# Varying a minibinder against a Cyanophyceae metalloprotease

The target is a metalloprotease from Cyanophyceae.

Target sequence: MKITKVLVNAIASFGCLLASFPAKAEWKPQAVIQGVYTGIQQIHGYQGTPKVVWDVENGARGGCGRIYGSHYCPRNHTVYVTREHIRLAYQHGDGALAYIVAHEYAHAMQIAYGFGASSTPISELQADCLAGVYIGLIPNIEFDNRDIQEIASFAYRIGDYNWHDPQHHGTPKQRVQAVVLGMQSSLKGKSGVASCLR

Starting minibinder sequence: MKIKEVFRIFFEKIGFPKDLTLAELLKYMSKNGGDLEQFIKDIGKAKNKEELIKVFDKHKKDVDSFKEFIKKKSQ

A model of the two together, with the target as the first chain:
């Protein structure tokens, strides 16, 4: 599974140095997470970045109870990304991991800026659209037409990105439309967020 | 192809009225039983502009249905 848009600044910083340490070269969730967080910070300019705890096993205790999937916990302002979701995302590509993280971070922004919709399906589709905007604006990552397909296929296949409330997430096709709207809207720069708020 | 090139090619080849977007086509397909999943898969497999245009031709039924829907709505 190929990383299509993650540019590792550490390689560029080292000049001709080889990034040949096996564990880090084969597993780059931190670089993807950092890219997403930097991109969102550039868009919103907000204070109070959510904490991220990644590579969490299902069943572990978190701020909102036992963890059974990646989610944003408002009680301790934390994005949790599970080991199982990281492994699943790498079957699709680093774009799928970026989408998971961006979607959960979008929930933090919905609360912080009052974007949220009045219903759970609309709130989740808005988060998918915002995730698409964030993905399109991640610095040092270039997405191509294969990434559009990989992210959309991942959103479609899992259907329900928030395991906590599965019956309120919209249809798989609605989620694909939402995330593609976000990615397309990112071509307007940070003004693209407005397309998701309607 | 970069994502903005995909969206630009779509707009140039299928846009009518002028501001139609790929996302709006996908929204239409989502609501009207279009072959959205295969369409996205085919977009991802296109190696160049010519192949992407062939993807739009392959899915002409959905594209034409969407264009007709928009014409009725916009007068």

All structures and binding effects here are computed predictions that only experiments could confirm.

## 1. What do p.Met1His, p.Phe7Val and p.Leu22Tyr do to the binder?

In the starting binder, our first parent sequence, Met1 hydrogen-bonds through its backbone to target Asn145, as Leu22 does to target Gln184. Phe7, in the binder's first helix, rests against target Ile148, Met183, Gln184 and Leu187.

This mutant scores far below the parent sequence and has no reliable predicted placement on the target. Valine may be too small for that largely hydrophobic patch, although the other substitutions could also contribute.

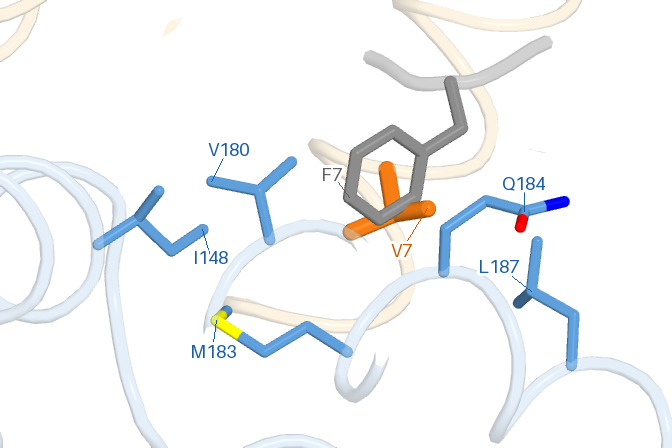
Binder p.Phe7Val, with the old side chain in gray, the new one in orange, and target Ile148, Val180, Met183, Gln184 and Leu187 in blue. These views use one predicted model apiece and draw its polar contacts as dashes; the discussion ignores those that don't recur across predictions.

## 2. How does the binder respond to p.Ile3Thr and p.Glu37Arg?

Binder Ile3 shares a backbone hydrogen bond with target Phe143 and nestles against it, Asp144 and Ile148. Glu37, in the binder's third helix, touches target Tyr156.

The pair is predicted to impair binding severely, leaving no trustworthy complex. Threonine probably offers too little hydrophobic surface, and the charge reversal at position 37 may add to the cost.

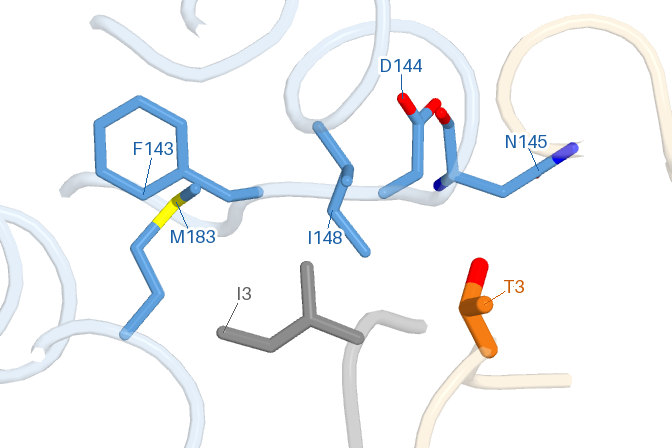
Binder p.Ile3Thr, overlaid on the parent structure near target Phe143, Asp144 and Ile148.

## 3. What happens with p.Phe7Leu and p.Lys27Leu?

Leucine replaces both the binder's aromatic ring beside target Met183 and Leu187 and its second-helix lysine, which lies against target Gln177.

The modelled interaction gets much weaker, and the binder's position becomes uncertain. Since leucine is also hydrophobic, the size or shape of the ring may matter, though the loss of Lys27 clouds that reading.

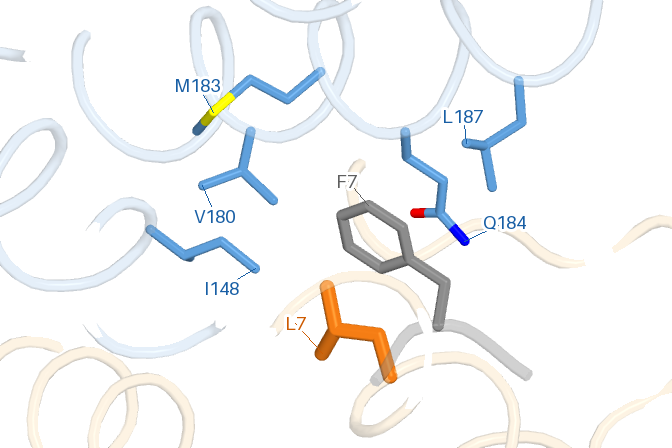
Binder p.Phe7Leu, superimposed on the parent structure beside target Ile148, Met183 and Leu187.

## 4. Where do p.Lys4Tyr and p.Phe7Gln lead?

Binder Lys4 and Phe7 both touch target Leu187, with Phe7 also reaching target Ile148, Met183 and Gln184.

The combination is predicted to be strongly deleterious, with no dependable binding geometry. Polar glutamine is probably a poor partner for the hydrophobic side chains here, and a new ring at position 4 does not appear to compensate.

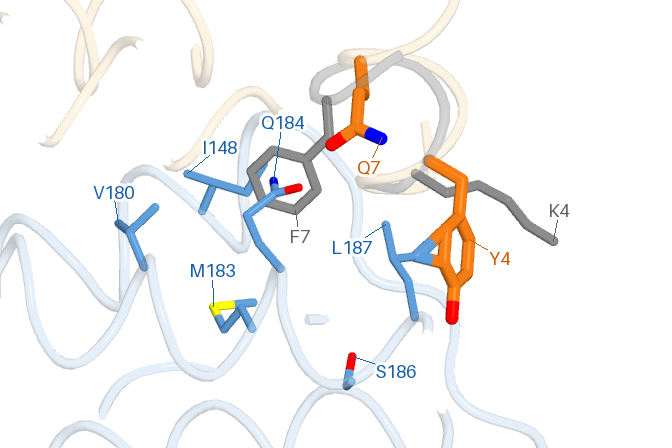
Binder p.Phe7Gln and p.Lys4Tyr, with target Met183, Gln184, Ser186 and Leu187.

## 5. How do p.Lys41Leu and p.Gly44Tyr affect the interface?

Both positions lie in the binder's third helix. Lys41 only grazes target Gln149, while the Gly44 backbone hydrogen-bonds to target Asn145.

The mutant scores far below the parent sequence, and its placement is unresolved. A bulky tyrosine could obstruct the close approach that glycine allows, but there are no reliable contacts to check this against.

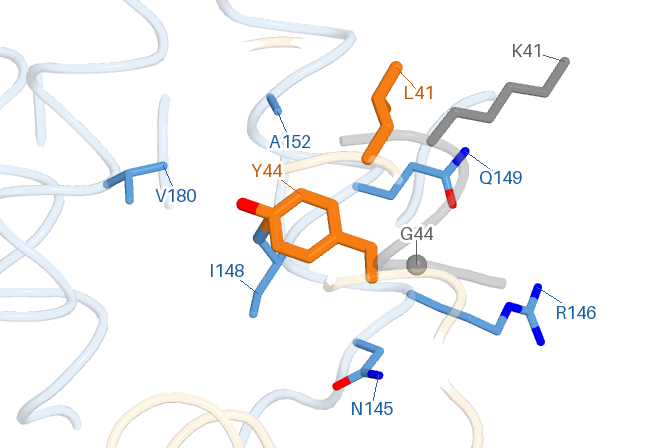
Binder p.Gly44Tyr and p.Lys41Leu, near target Asn145, Arg146 and Gln149.

## 6. What is the effect of p.Phe7Ser with p.Lys27Tyr?

Binder Phe7 covers the target patch around Ile148 and Met183, and binder Lys27 leans on target Gln177.

These substitutions are predicted to impair binding sharply, and no convincing arrangement emerges. Small, polar serine would probably leave the patch uncovered, although the tyrosine's share is unknown. The starting design remains the parent sequence.

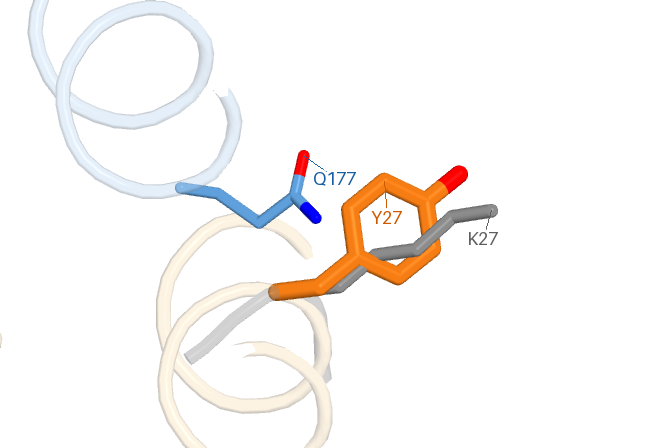
Binder p.Lys27Tyr, laid over the parent structure next to target Gln177.

## 7. What follows from p.Lys2Arg, p.Ser30Glu and p.Leu36Glu?

Lys2, in the binder's opening loop, forms a salt bridge with target Glu142. Binder Ser30 and Leu36, in the second and third helices, both touch target Lys173, and Leu36 also meets target Val176.

The modelled interaction gets much stronger, and this mutant becomes the parent sequence. Arg2 keeps the salt bridge. Glu30 stays against target Lys173 and adds a hydrogen bond to target Gln177, while Glu36 gives up Val176 and forms a salt bridge with Lys173. Other contacts adjust, with binder Phe7 reaching target Val180 and binder Ala23 losing its hydrogen bond to target Gln184.

Placing negative charge around the target's positive lysine is a plausible explanation, but no substitution can be credited alone.

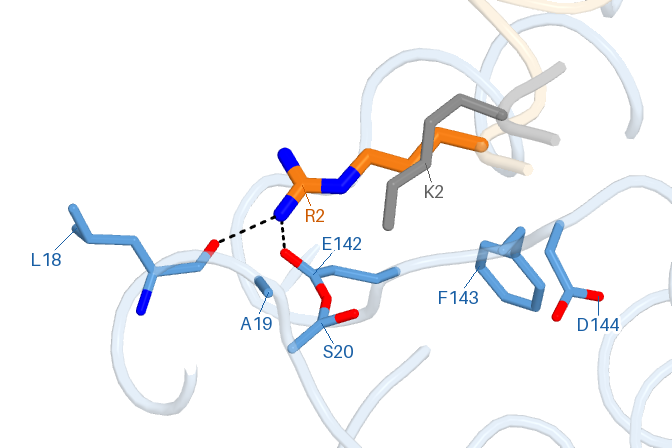
Binder p.Lys2Arg, alongside target Glu142, Phe143 and Asp144.

## 8. How does a mutant with p.Leu26Val and p.Glu30Arg fare?

In the binder's second helix, Leu26 sits against target Val180, while Glu30 touches target Lys173 and hydrogen-bonds to target Gln177.

It scores far below the parent sequence and cannot be placed with confidence. Arginine may be repelled by Lys173, and the shorter valine may struggle to reach Val180.

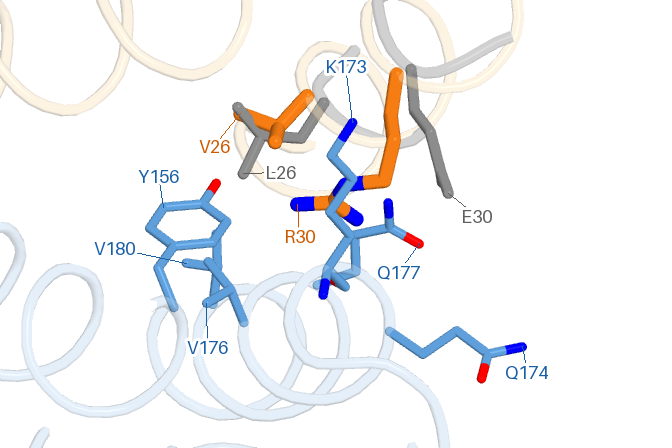
Binder p.Glu30Arg and p.Leu26Val, overlaid on the parent structure near target Lys173, Gln177 and Val180.

## 9. What changes with p.Arg2Glu and p.Phe10Tyr?

Binder Arg2 pairs with the negative charge of target Glu142. Phe10, in the binder's first helix, makes only glancing contact with target Gln184.

Together these are predicted to be highly deleterious. Tyr10 remains peripheral, but Glu2 now puts a negative charge beside Glu142. The binder shifts, and its Leu22 loses contact with target Val180 and Gln184. Repulsion where there was a salt bridge is a likely contributor.

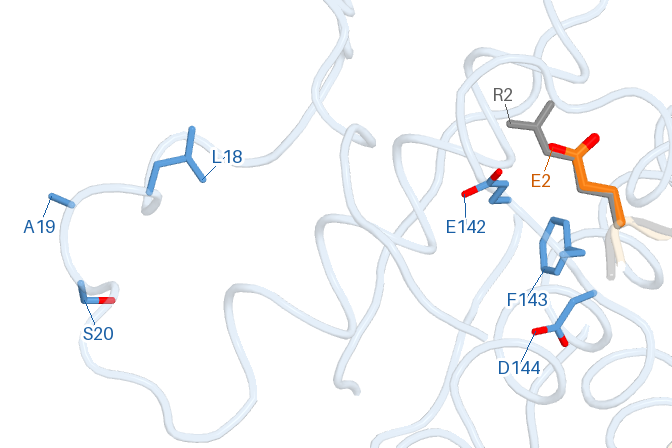
Binder p.Arg2Glu, with target Glu142, Phe143 and Asp144.

## 10. What do p.Arg8Lys and p.Ala46Pro bring about?

Arg8, in the binder's first helix, just brushes target Leu187. Ala46, in the loop after its third helix, makes a backbone hydrogen bond to target Asn145.

The modelled interaction gets far weaker. Pro46 retains the bond, yet the binder moves, trading Leu22's contacts with target Val180 and Gln184 for loop contacts with target Leu181, Ser195 and Arg198. Proline's restricted backbone might be responsible, though the local contacts do not explain the shift.

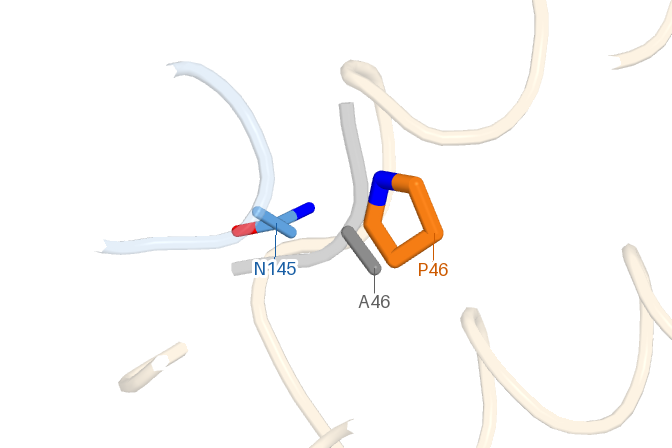
Binder p.Ala46Pro, beside target Asn145.

## 11. How do p.Leu22Val and p.Ile43Val compare with the parent sequence?

Binder Leu22 touches target Val180 and bonds through its backbone to target Gln184. The backbone of binder Ile43, in the third helix, bonds to target Asn145.

The mutant scores far below the parent sequence even though all these contacts persist, so they offer no explanation. Smaller valines might loosen the packing of the binder's own helices.

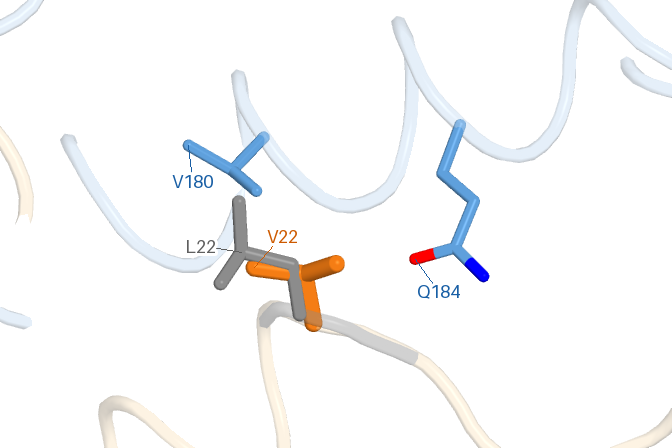
Binder p.Leu22Val, next to target Val180 and Gln184.

## 12. What comes of p.Arg2Lys and p.Ile40Leu?

Binder Arg2 forms the salt bridge with target Glu142. Ile40, in the binder's third helix, lies against target Ile148, Gln149 and Ala152.

This pair is predicted to improve binding, and both substitutions enter the parent sequence. Lys2 preserves the salt bridge, while Leu40 keeps Ala152 and exchanges its other partners for target Tyr156. Leucine branches farther from the backbone, which may suit this surface, although its effect is not separated from the return to lysine.

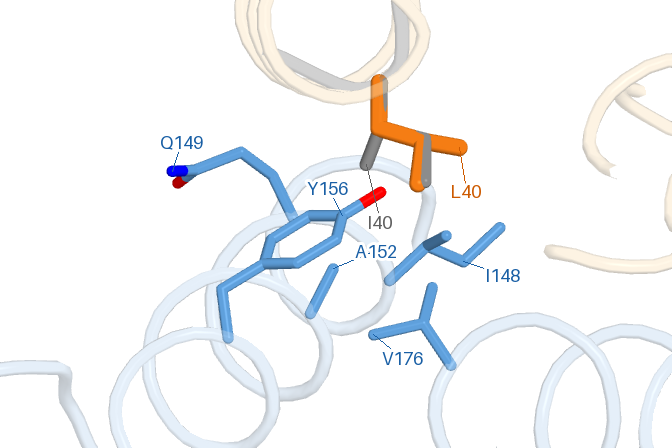
Binder p.Ile40Leu, among target Ile148, Gln149, Ala152 and Tyr156.

## 13. How does the interface respond to p.Ile3Val and p.Ala23Leu?

Binder Ile3 bonds to the backbone of target Phe143 and fits against that residue, Asp144, Ile148 and Met183. Ala23, in the binder's second helix, meets target Gln177 and Leu181.

The modelled interaction gets much weaker. Val3 keeps the same partners and Leu23 adds target Val180 and Gln184, but binder Phe7 loses Val180 and nearby loop contacts rearrange. Valine may fill its site less fully, or the larger leucine may displace its neighbours.

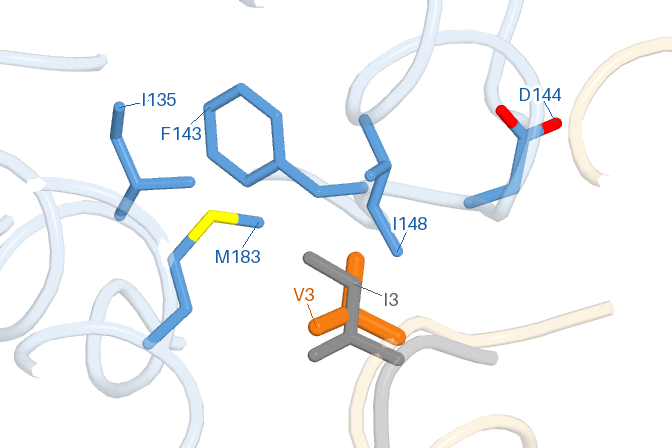
Binder p.Ile3Val, with target Ile135, Phe143, Ile148 and Met183.

## 14. What happens with p.Lys13Glu and p.Leu20Val?

Lys13, in the binder's first helix, has no consistent contact with the target. Leu20, in the following loop, makes a backbone hydrogen bond to target Gln184.

The mutant scores above the parent sequence and takes its place. Glu13 still has no regular partner, Val20 keeps the bond, and binder Phe11 now reaches target Leu187. The substituted residues' own contacts do not explain the gain, so an indirect packing adjustment is possible.

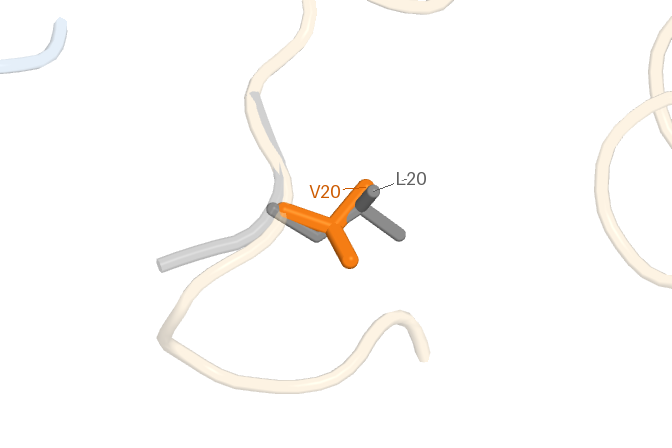
Binder p.Leu20Val, with no target residue near enough to be drawn.

## 15. Where do p.Ile3Asn and p.Ala46Leu take the design?

Binder Ile3 sits among the target's hydrophobic Phe143, Ile148 and Met183, while the binder's Ala46 backbone bonds to target Asn145.

The substitutions are predicted to be severely deleterious, and the complex has no well-defined arrangement. Burying polar asparagine is probably costly, in line with the earlier threonine mutant, though added bulk at position 46 could also matter.

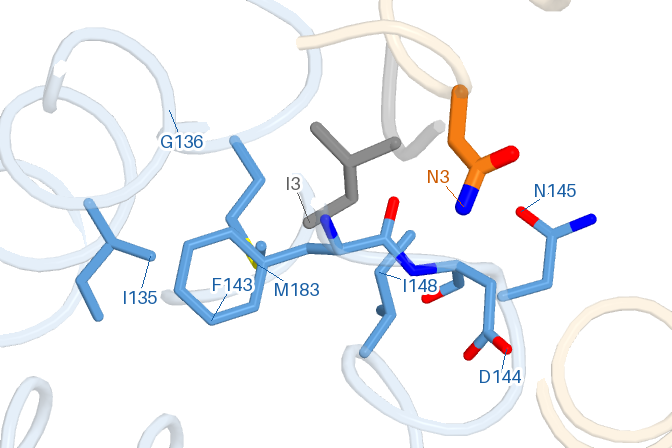
Binder p.Ile3Asn, near target Ile135, Phe143, Ile148 and Met183.

## 16. What is the effect of p.Phe7Leu, p.Arg8Lys and p.Glu30Ser?

Binder Phe7 now covers target Val180, Met183, Gln184 and Leu187, while Arg8 has no lasting target contact. Binder Glu30 engages target Lys173 and Gln177.

This mutant is predicted to impair binding greatly. Leu7 loses Val180 and Met183, Lys8 remains unengaged, and Ser30 only skims its partners, without the hydrogen bond. Binder Gly44 also loses its bond to target Asn145. The smaller side chains at positions 7 and 30 probably lack the reach their sites require.

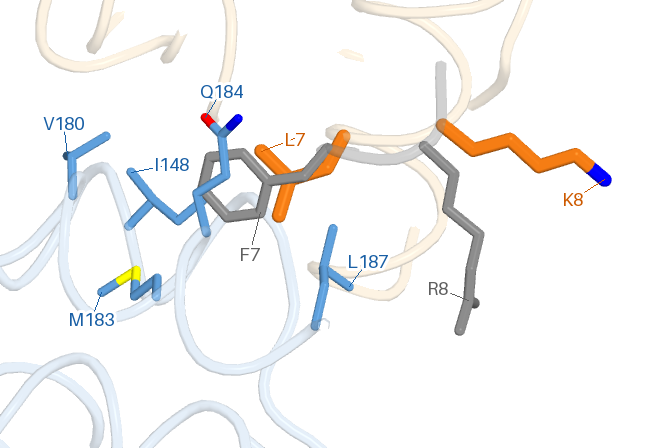
Binder p.Phe7Leu and p.Arg8Lys, with target Val180, Met183, Gln184 and Leu187.

## What does this target want from a binder?

Mutant 14 is the best design overall and scores far above the start. It carries p.Lys13Glu, p.Leu20Val, p.Ser30Glu, p.Leu36Glu and p.Ile40Leu.

Final sequence: MKIKEVFRIFFEEIGFPKDVTLAELLKYMEKNGGDEEQFLKDIGKAKNKEELIKVFDKHKKDVDSFKEFIKKKSQ

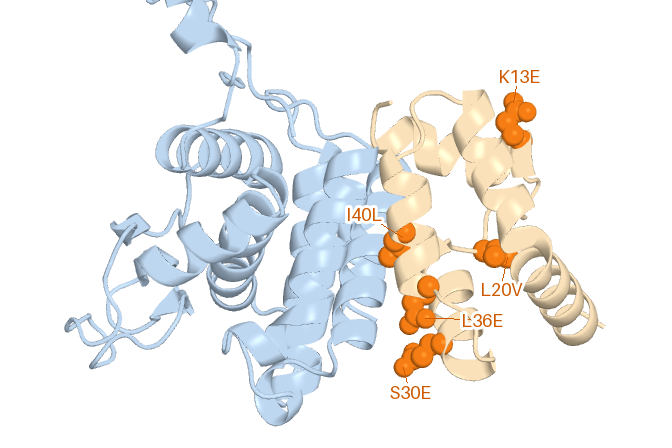
The final complex, with the target in pale blue, the binder in pale orange and side chains that differ from the start as orange spheres.

The predictions favor substantial hydrophobic side chains on the binder's first helix: isoleucine at position 3 against target Phe143, Ile148 and Met183, and phenylalanine at position 7 across target Val180, Met183 and Leu187. Binder leucines extend this packing, with positions 22 and 26 on target Val180 and position 40 on target Ala152 and Tyr156.

Around that core, they favor complementary charges, with lysine or arginine at binder position 2 near target Glu142 and glutamates at 30 and 36 near target Lys173. The best design also keeps backbone hydrogen bonds from binder positions 1, 43, 44 and 46 to target Asn145, and from 20 and 22 to target Gln184.

Because every mutant combines substitutions, these preferences remain inferences. The predictions argue against smaller or polar residues at binder positions 3 and 7, valine at 22, 26 or 43, extra bulk at 23, 44 or 46, and like charges facing target Glu142 or Lys173.